Substitutions in a nanobody against a bacterial glutathione S-transferase

Target, a glutathione S-transferase from Pseudomonadota (possibly one domain of it): MRPEEKVHQPWLDRQWSKAERALDALNEAPPRLAGKLHAGHLAVAAALGYLNLRFEGKWERGRPKLKRWLKRFEEVHPELAKLLPHE

Starting nanobody: QVQLVETGGGLVQAGGSLRLSCAASGRTFSYLIIAWFRQAPGTEREFVALINIRGSTNYADSVKGRFVISRDNDKNMAYLQMNSLKSEDTAIYYCGARFVLFGSRPRSEDSYSYWGQGTQVTVSS

Modelled complex:
């Protein structure tokens, strides 16, 4: 472990807490998939795909609405899902 | 909605071979990662093999070198060729499918959204 990683640990904990609060807010009110697709849908799907790649999908813990939302997004937009971050 | 149907199970002698098929409904097959899992009585469903949308494969250590997963997107089919079968391979084999964003642990059954009914493979000594 590098020395700068030790110095940055409190900052990294704060950034992760911010991400968790954002994920909780999205779980309470996911972007509606009915109607016109917009940049917010793509941004959320891309972020979740990235979190699956980099953070082993820990975002799913306690977030069943957002989990169902992502599943539905892929069912409706499989061609777009294919283009976003994934394994 | 994706529906999956497994076929090709049966009784086979140890050392023998068997080919399982997984037929998928609809026009979304080419966007799906396909996996085979198996479950023996009294055990948890365990990962066997997967094939992603680009044809890359991954295998459980217990089946490497003996099993081959493949897919035919034109026919909406995936296959599991099982060679050098052992009594330990006796199980119900399930085909599972997922789209590419869902699921973070590709060897975990909770990463798969669609499942077939399963097909029994029994390996006799």
């Amino acid at each position: 472990m590098r020395p700068e990683e030790k110095v940055h640990q409190p900052w990294l904990d704060r950034q992760w807490s911010k991400a968790e609060r954002a994920l909780d807010a999205l779980n309470e009110a996911p972007p509606r998939l009915a109607g016109k697709l917009h940049a917010g849908h793509l941004a959320v799907a891309a972020a979740l795909g990235y979190l699956n790649l980099r953070f082993e999908g820990k975002w799913e813990r306690g977030r069943p609405k957002l989990k169902r939302w992502l599943k539905r997004f892929e069912e409706v937009h499989p061609e777009l899902a294919k283009l976003l971050p994934h394994e | 909605q994706v529906q999956l149907v497994e076929t090709g199970g049966g009784l086979v002698q140890a050392g023998g071979s068997l080919r399982l098929s997984c037929a998928a409904s609809g026009r979304t097959f080419s966007y799906l990662i396909i996996a085979w899992f198996r479950q023996a009585p009294g055990t948890e469903r365990e990962f066997v093999a997967l094939i992603n949308i680009r044809g890359s494969t991954n295998y459980a250590d217990s089946v490497k070198g003996r099993f081959v997963i493949s897919r035919d997107n034109d026919k909406n089919m995936a296959y599991l060729q099982m060679n050098s079968l052992k009594s330990e391979d006796t199980a119900i084999y399930y085909c599972g499918a997922r789209f590419v964003l869902f699921g973070s642990r590709p060897r975990s059954e909770d990463s798969y959204s669609y499942w077939g009914q399963g097909t029994q493979v029994t390996v006799s000594s």

The site is largely helical. The nanobody's CDR3 sets L101 among the target's nonpolar L70, F73, A81 and L84, while the backbone of V100, L101 and F102 hydrogen-bonds to target E74. CDR1 and CDR2 meet the target around P78 and K82. Numbering is sequential along each chain and follows no antibody scheme.

All structures and changes in binding here are computed, and none has been checked by measurement. Each mutant is made from the current lead, initially the starting nanobody, and compared with it.

1. Q: F99 in CDR3 rests against target E74, E75 and P78. What does F99Y do?
A: Predicted affinity is essentially unchanged, so F99 stays. Tyrosine touches the same residues, which suggests that the ring does the work and the hydroxyl adds little.

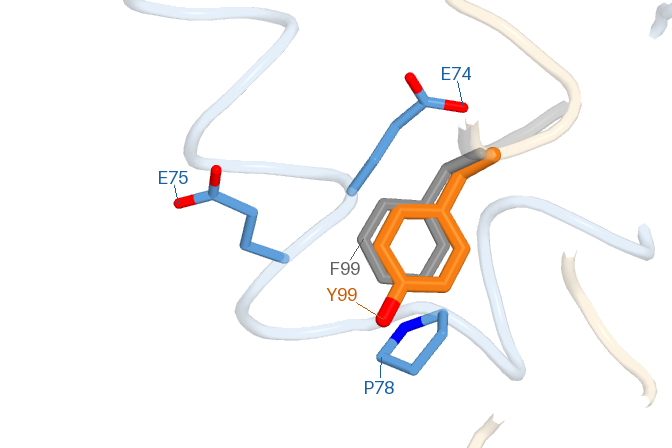
F99Y, with the old side chain in gray, the new one in orange, and target E74, E75 and P78 in blue. Here and below, any dashes link polar atoms that lie close in one sampled model; some don't hold up in repeat predictions, and the text doesn't count them.

2. Q: V100 in CDR3 touches target H86, and its backbone bonds to target E74. What follows from V100S?
A: This mutant is expected to reduce affinity greatly and is dropped. Serine cannot be placed reliably, so its contacts are unknown. Valine's branched, nonpolar side chain may help hold the loop in shape.

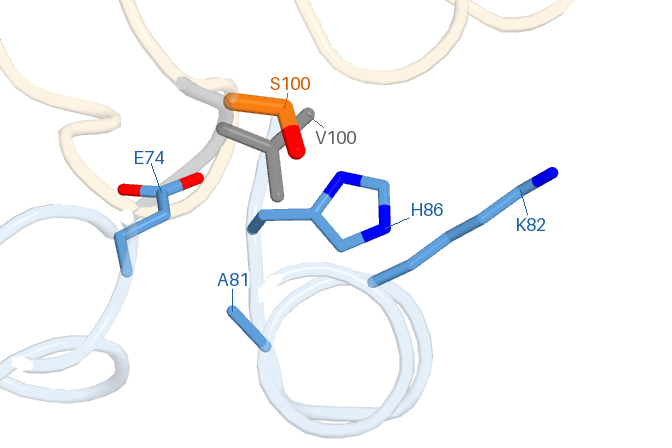
V100S beside target E74, A81, K82 and H86.

3. Q: L101 in CDR3 lies against target L70, F73, E74, A81 and L84. How does the isomeric substitution L101I fare?
A: No real change in affinity is expected, and leucine remains. Isoleucine keeps the backbone hydrogen bonds to target N52 and E74 but loses F73, while the nanobody's V100 gains target A81. These shifts may cancel.

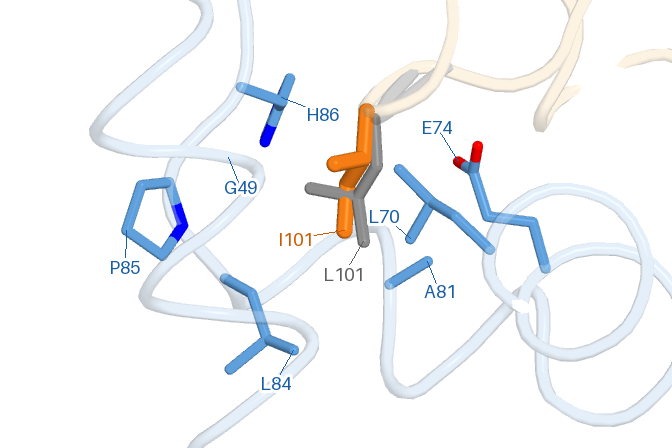
L101I among target G49, L70, E74, A81 and L84.

4. Q: R98 in CDR3 makes no consistent contact with the target. What happens with R98K?
A: It is expected to enhance affinity, and this mutant becomes the current lead. Lysine keeps the positive charge and likewise has no steady partner on the target, so the contacts do not explain the gain.

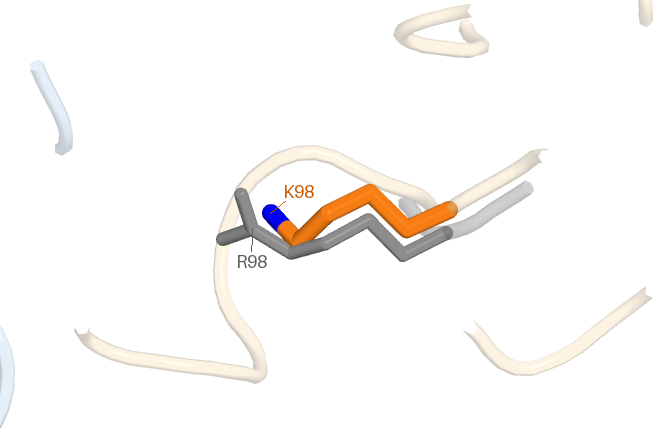
R98K, with no target residue near enough to be drawn.

5. Q: F99G removes the ring that lies on target E74, E75 and P78. What is the effect?
A: The substitution is expected to reduce affinity and is not kept. Glycine only grazes E74, and the nanobody's Y114 loses its hydrogen bond to target E75. Lost packing and a looser loop are plausible causes.

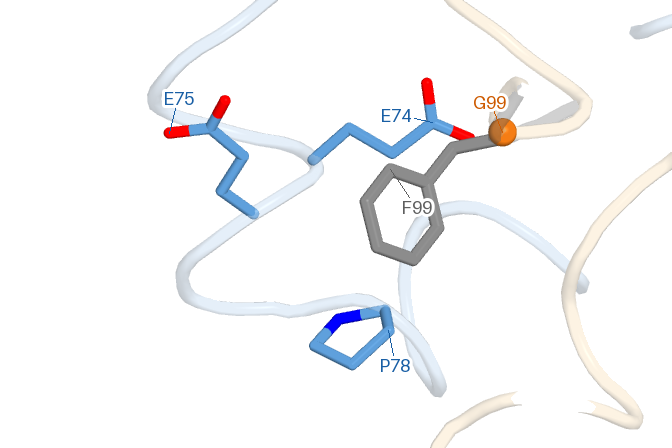
F99G beside target E74, E75 and P78.

6. Q: Y31 in CDR1 contacts target P78, E79 and K82. What comes of introducing a negative charge with Y31D?
A: Predicted affinity holds level, and tyrosine stays. Aspartate forms a salt bridge with target K82 but sits near the like-charged E79, so attraction and repulsion may balance. Elsewhere, CDR2 gains contact with target H86, while the nanobody's S104 loses some of its contacts.

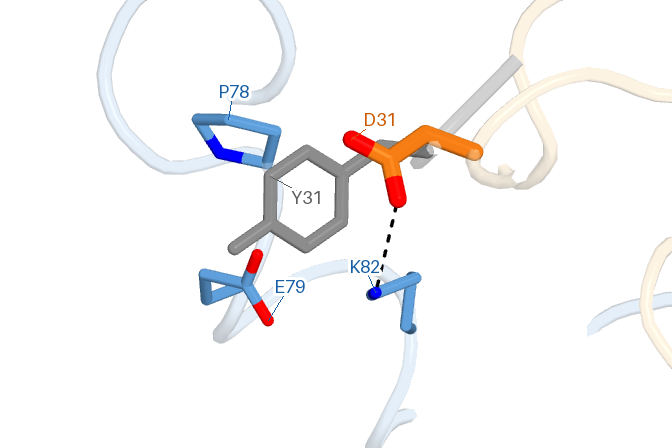
Y31D with target P78, E79 and K82.

7. Q: Y31M puts a flexible, nonpolar chain in place of that same ring on target P78, E79 and K82. How does it compare?
A: Methionine is expected to reduce affinity, so the current lead stands. It keeps P78 and E79, but both it and the nanobody's I53 lose target K82. Tyrosine and aspartate each reach K82, suggesting that this contact matters.

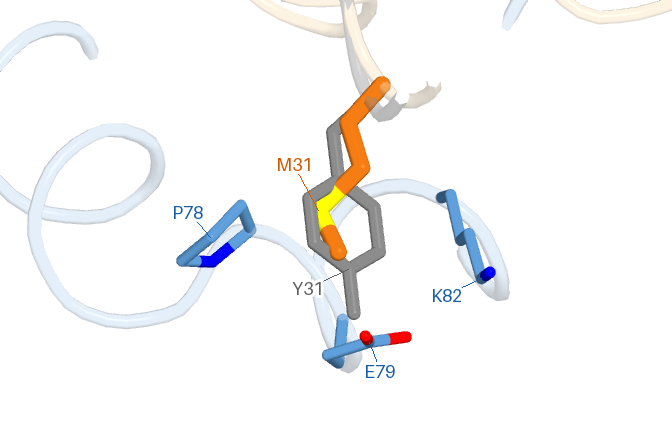
Y31M with target P78, E79 and K82.

8. Q: T28 in CDR1 only brushes target P78. What does T28M bring?
A: This substitution is expected to enhance affinity and joins R98K in the current lead. The longer side chain settles against P78, and that nonpolar contact probably helps. The nanobody also adjusts elsewhere: I53 gains target H86, F99 trades target P78 for K71, and Y114 loses its bond to target E75.

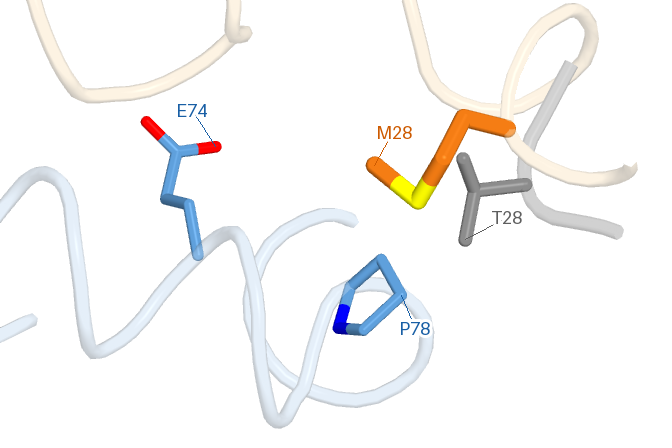
T28M near target E74 and P78.

9. Q: S113 in CDR3 now makes only glancing contact with target K71. What about S113W?
A: The mutant is expected to reduce affinity sharply and is discarded. Tryptophan lies against K71, but the nanobody's F99 shifts from that lysine back to target P78, and its I53 loses target H86. The bulky ring may displace useful packing, even though Y114 regains its bond to target E75.

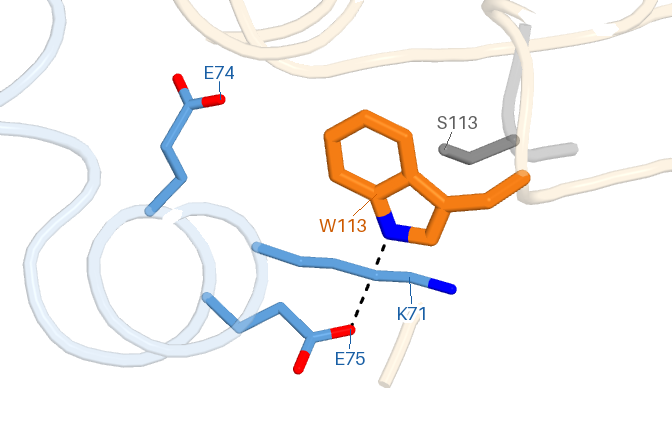
S113W beside target K71, E74 and E75.

10. Q: I53 in CDR2 leans on target K82 and H86. Where does the smaller, more polar I53T leave the design?
A: Affinity is expected to stay about the same, and isoleucine is retained. Threonine keeps K82 and gives up H86, so touching H86 from this position appears dispensable.

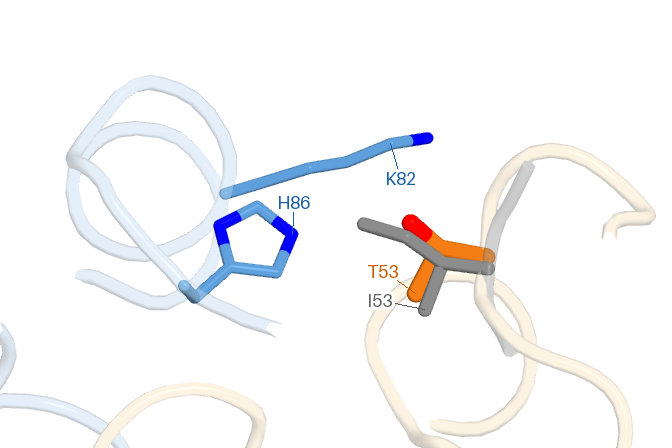
I53T with target K82 and H86.

11. Q: With M28 in place, the nanobody's F99 covers target K71, E74 and E75. What does F99G do in this setting?
A: Here it is expected to reduce affinity greatly, and F99 stays. Glycine scarcely reaches E74, and the nanobody's I53 loses target H86. The ring may matter more now that it covers K71.

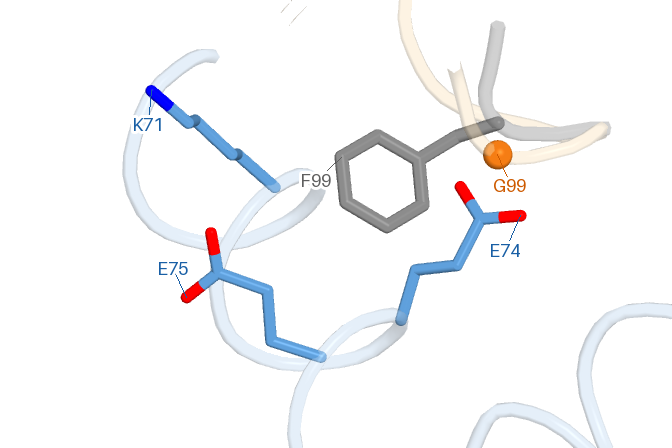
F99G beside target K71, E74 and E75.

12. Q: S104 in CDR3 touches target N52 and E56 and hydrogen-bonds to the E56 backbone. What is the result of S104P?
A: Proline is expected to enhance affinity and is carried into the current lead. It gives up the hydrogen bond, keeps contact with N52 and E56, and adds target G57. Its ring may fit this surface better while stiffening the loop in a suitable shape.

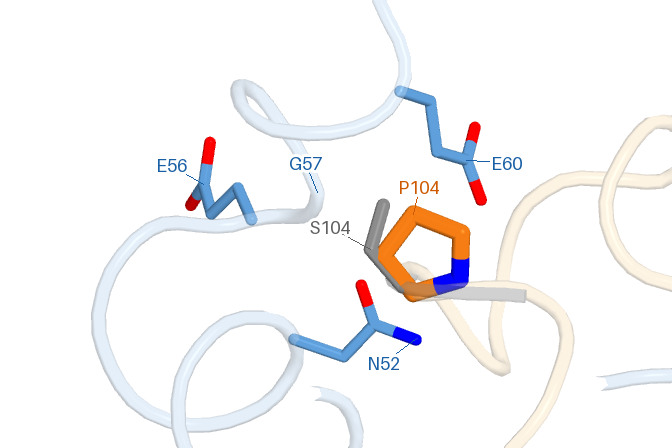
S104P with target N52, E56, G57 and E60.

13. Q: In the nanobody carrying P104, S113 still just skims target K71. How does S113W fare here?
A: It is again expected to reduce affinity steeply, so serine remains. Tryptophan contacts K71 and even hydrogen-bonds to target E75, yet the nanobody's F99 once more loses K71, and its V100 trades target A81 for K82. The new contacts seemingly fail to repay the rearrangement.

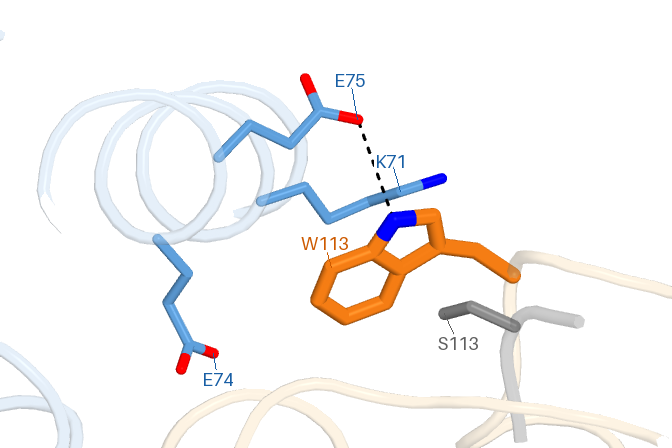
S113W with target K71, E74 and E75.

14. Q: The nanobody's L101 now nestles among target G49, L70, F73, E74, A81 and L84. What does L101F change?
A: This mutant is expected to reduce affinity by a wide margin and is set aside. Phenylalanine preserves the backbone bonds and reaches target H86, but loses F73 and A81. Since isoleucine loses F73 at no apparent cost, the likelier problem is fitting a large, flat ring into this pocket.

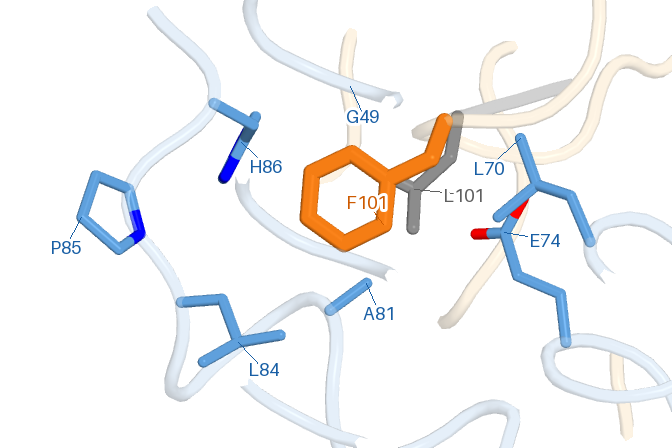
L101F among target G49, L70, E74, A81, L84 and H86.

15. Q: The current lead's F99 still lies across target K71, E74 and E75. What does F99G do alongside P104?
A: Removing the ring is expected to reduce affinity severely, and the current lead is unchanged. Only a faint touch on E74 survives. The loss in each background suggests that this position needs a substantial side chain.

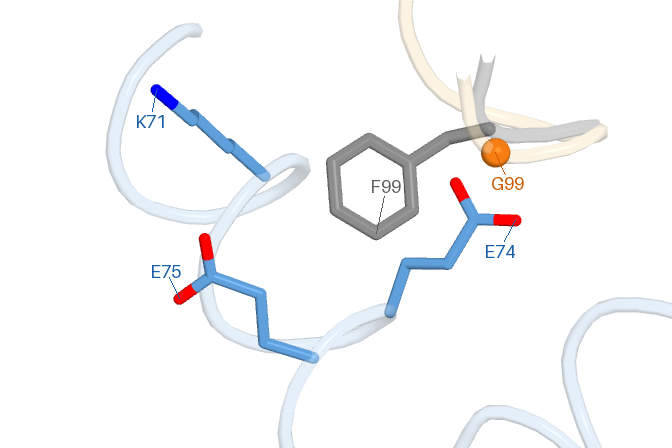
F99G near target K71, E74 and E75.

16. Q: L101N puts an amide of similar size where the nanobody's leucine meets target G49, L70, F73, E74, A81 and L84. What happens?
A: Asparagine is expected to reduce affinity greatly, so leucine stays. Its placement is too uncertain to assign contacts. Burying a polar group among mostly nonpolar residues is probably costly.

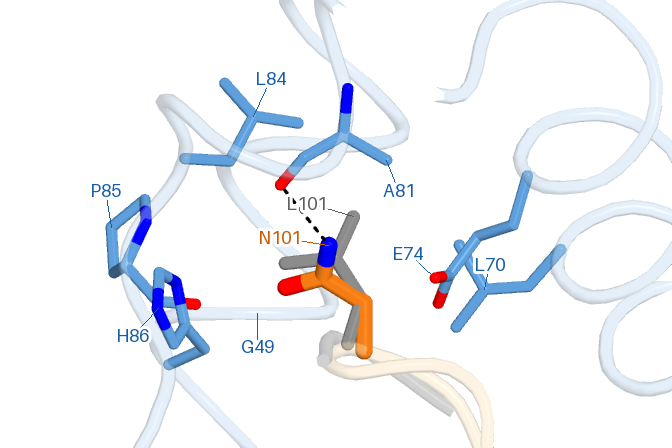
L101N among target G49, L70, E74, A81 and L84.

The best design overall carries T28M, R98K and S104P: QVQLVETGGGLVQAGGSLRLSCAASGRMFSYLIIAWFRQAPGTEREFVALINIRGSTNYADSVKGRFVISRDNDKNMAYLQMNSLKSEDTAIYYCGAKFVLFGPRPRSEDSYSYWGQGTQVTVSS

Together, these substitutions are expected to enhance affinity greatly over the starting nanobody. Confidence in the modelled interface is moderate.

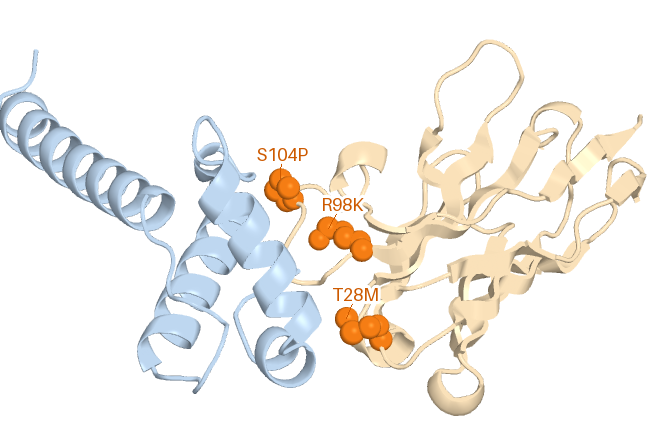
The final complex, with the target in pale blue, the nanobody in pale orange and the substituted side chains as orange spheres.

For this target, the predictions favor an interface carried by CDR3, with the backbone of nanobody positions 100 to 102 bonded to target E74. They favor an aromatic ring at 99, valine over serine at 100, and a branched aliphatic residue, leucine or isoleucine, at 101. Around that core they prefer proline at 104 against target N52, E56 and G57, methionine at 28 against target P78, and a side chain at 31 that reaches target K82. Lysine is preferred to arginine at 98, for reasons the contacts do not reveal.

The predictions argue against glycine at 99, serine at 100, phenylalanine or asparagine at 101, methionine at 31 and tryptophan at 113. Across these mutants, a side chain that fits its place appears to count for more than one that simply adds contacts.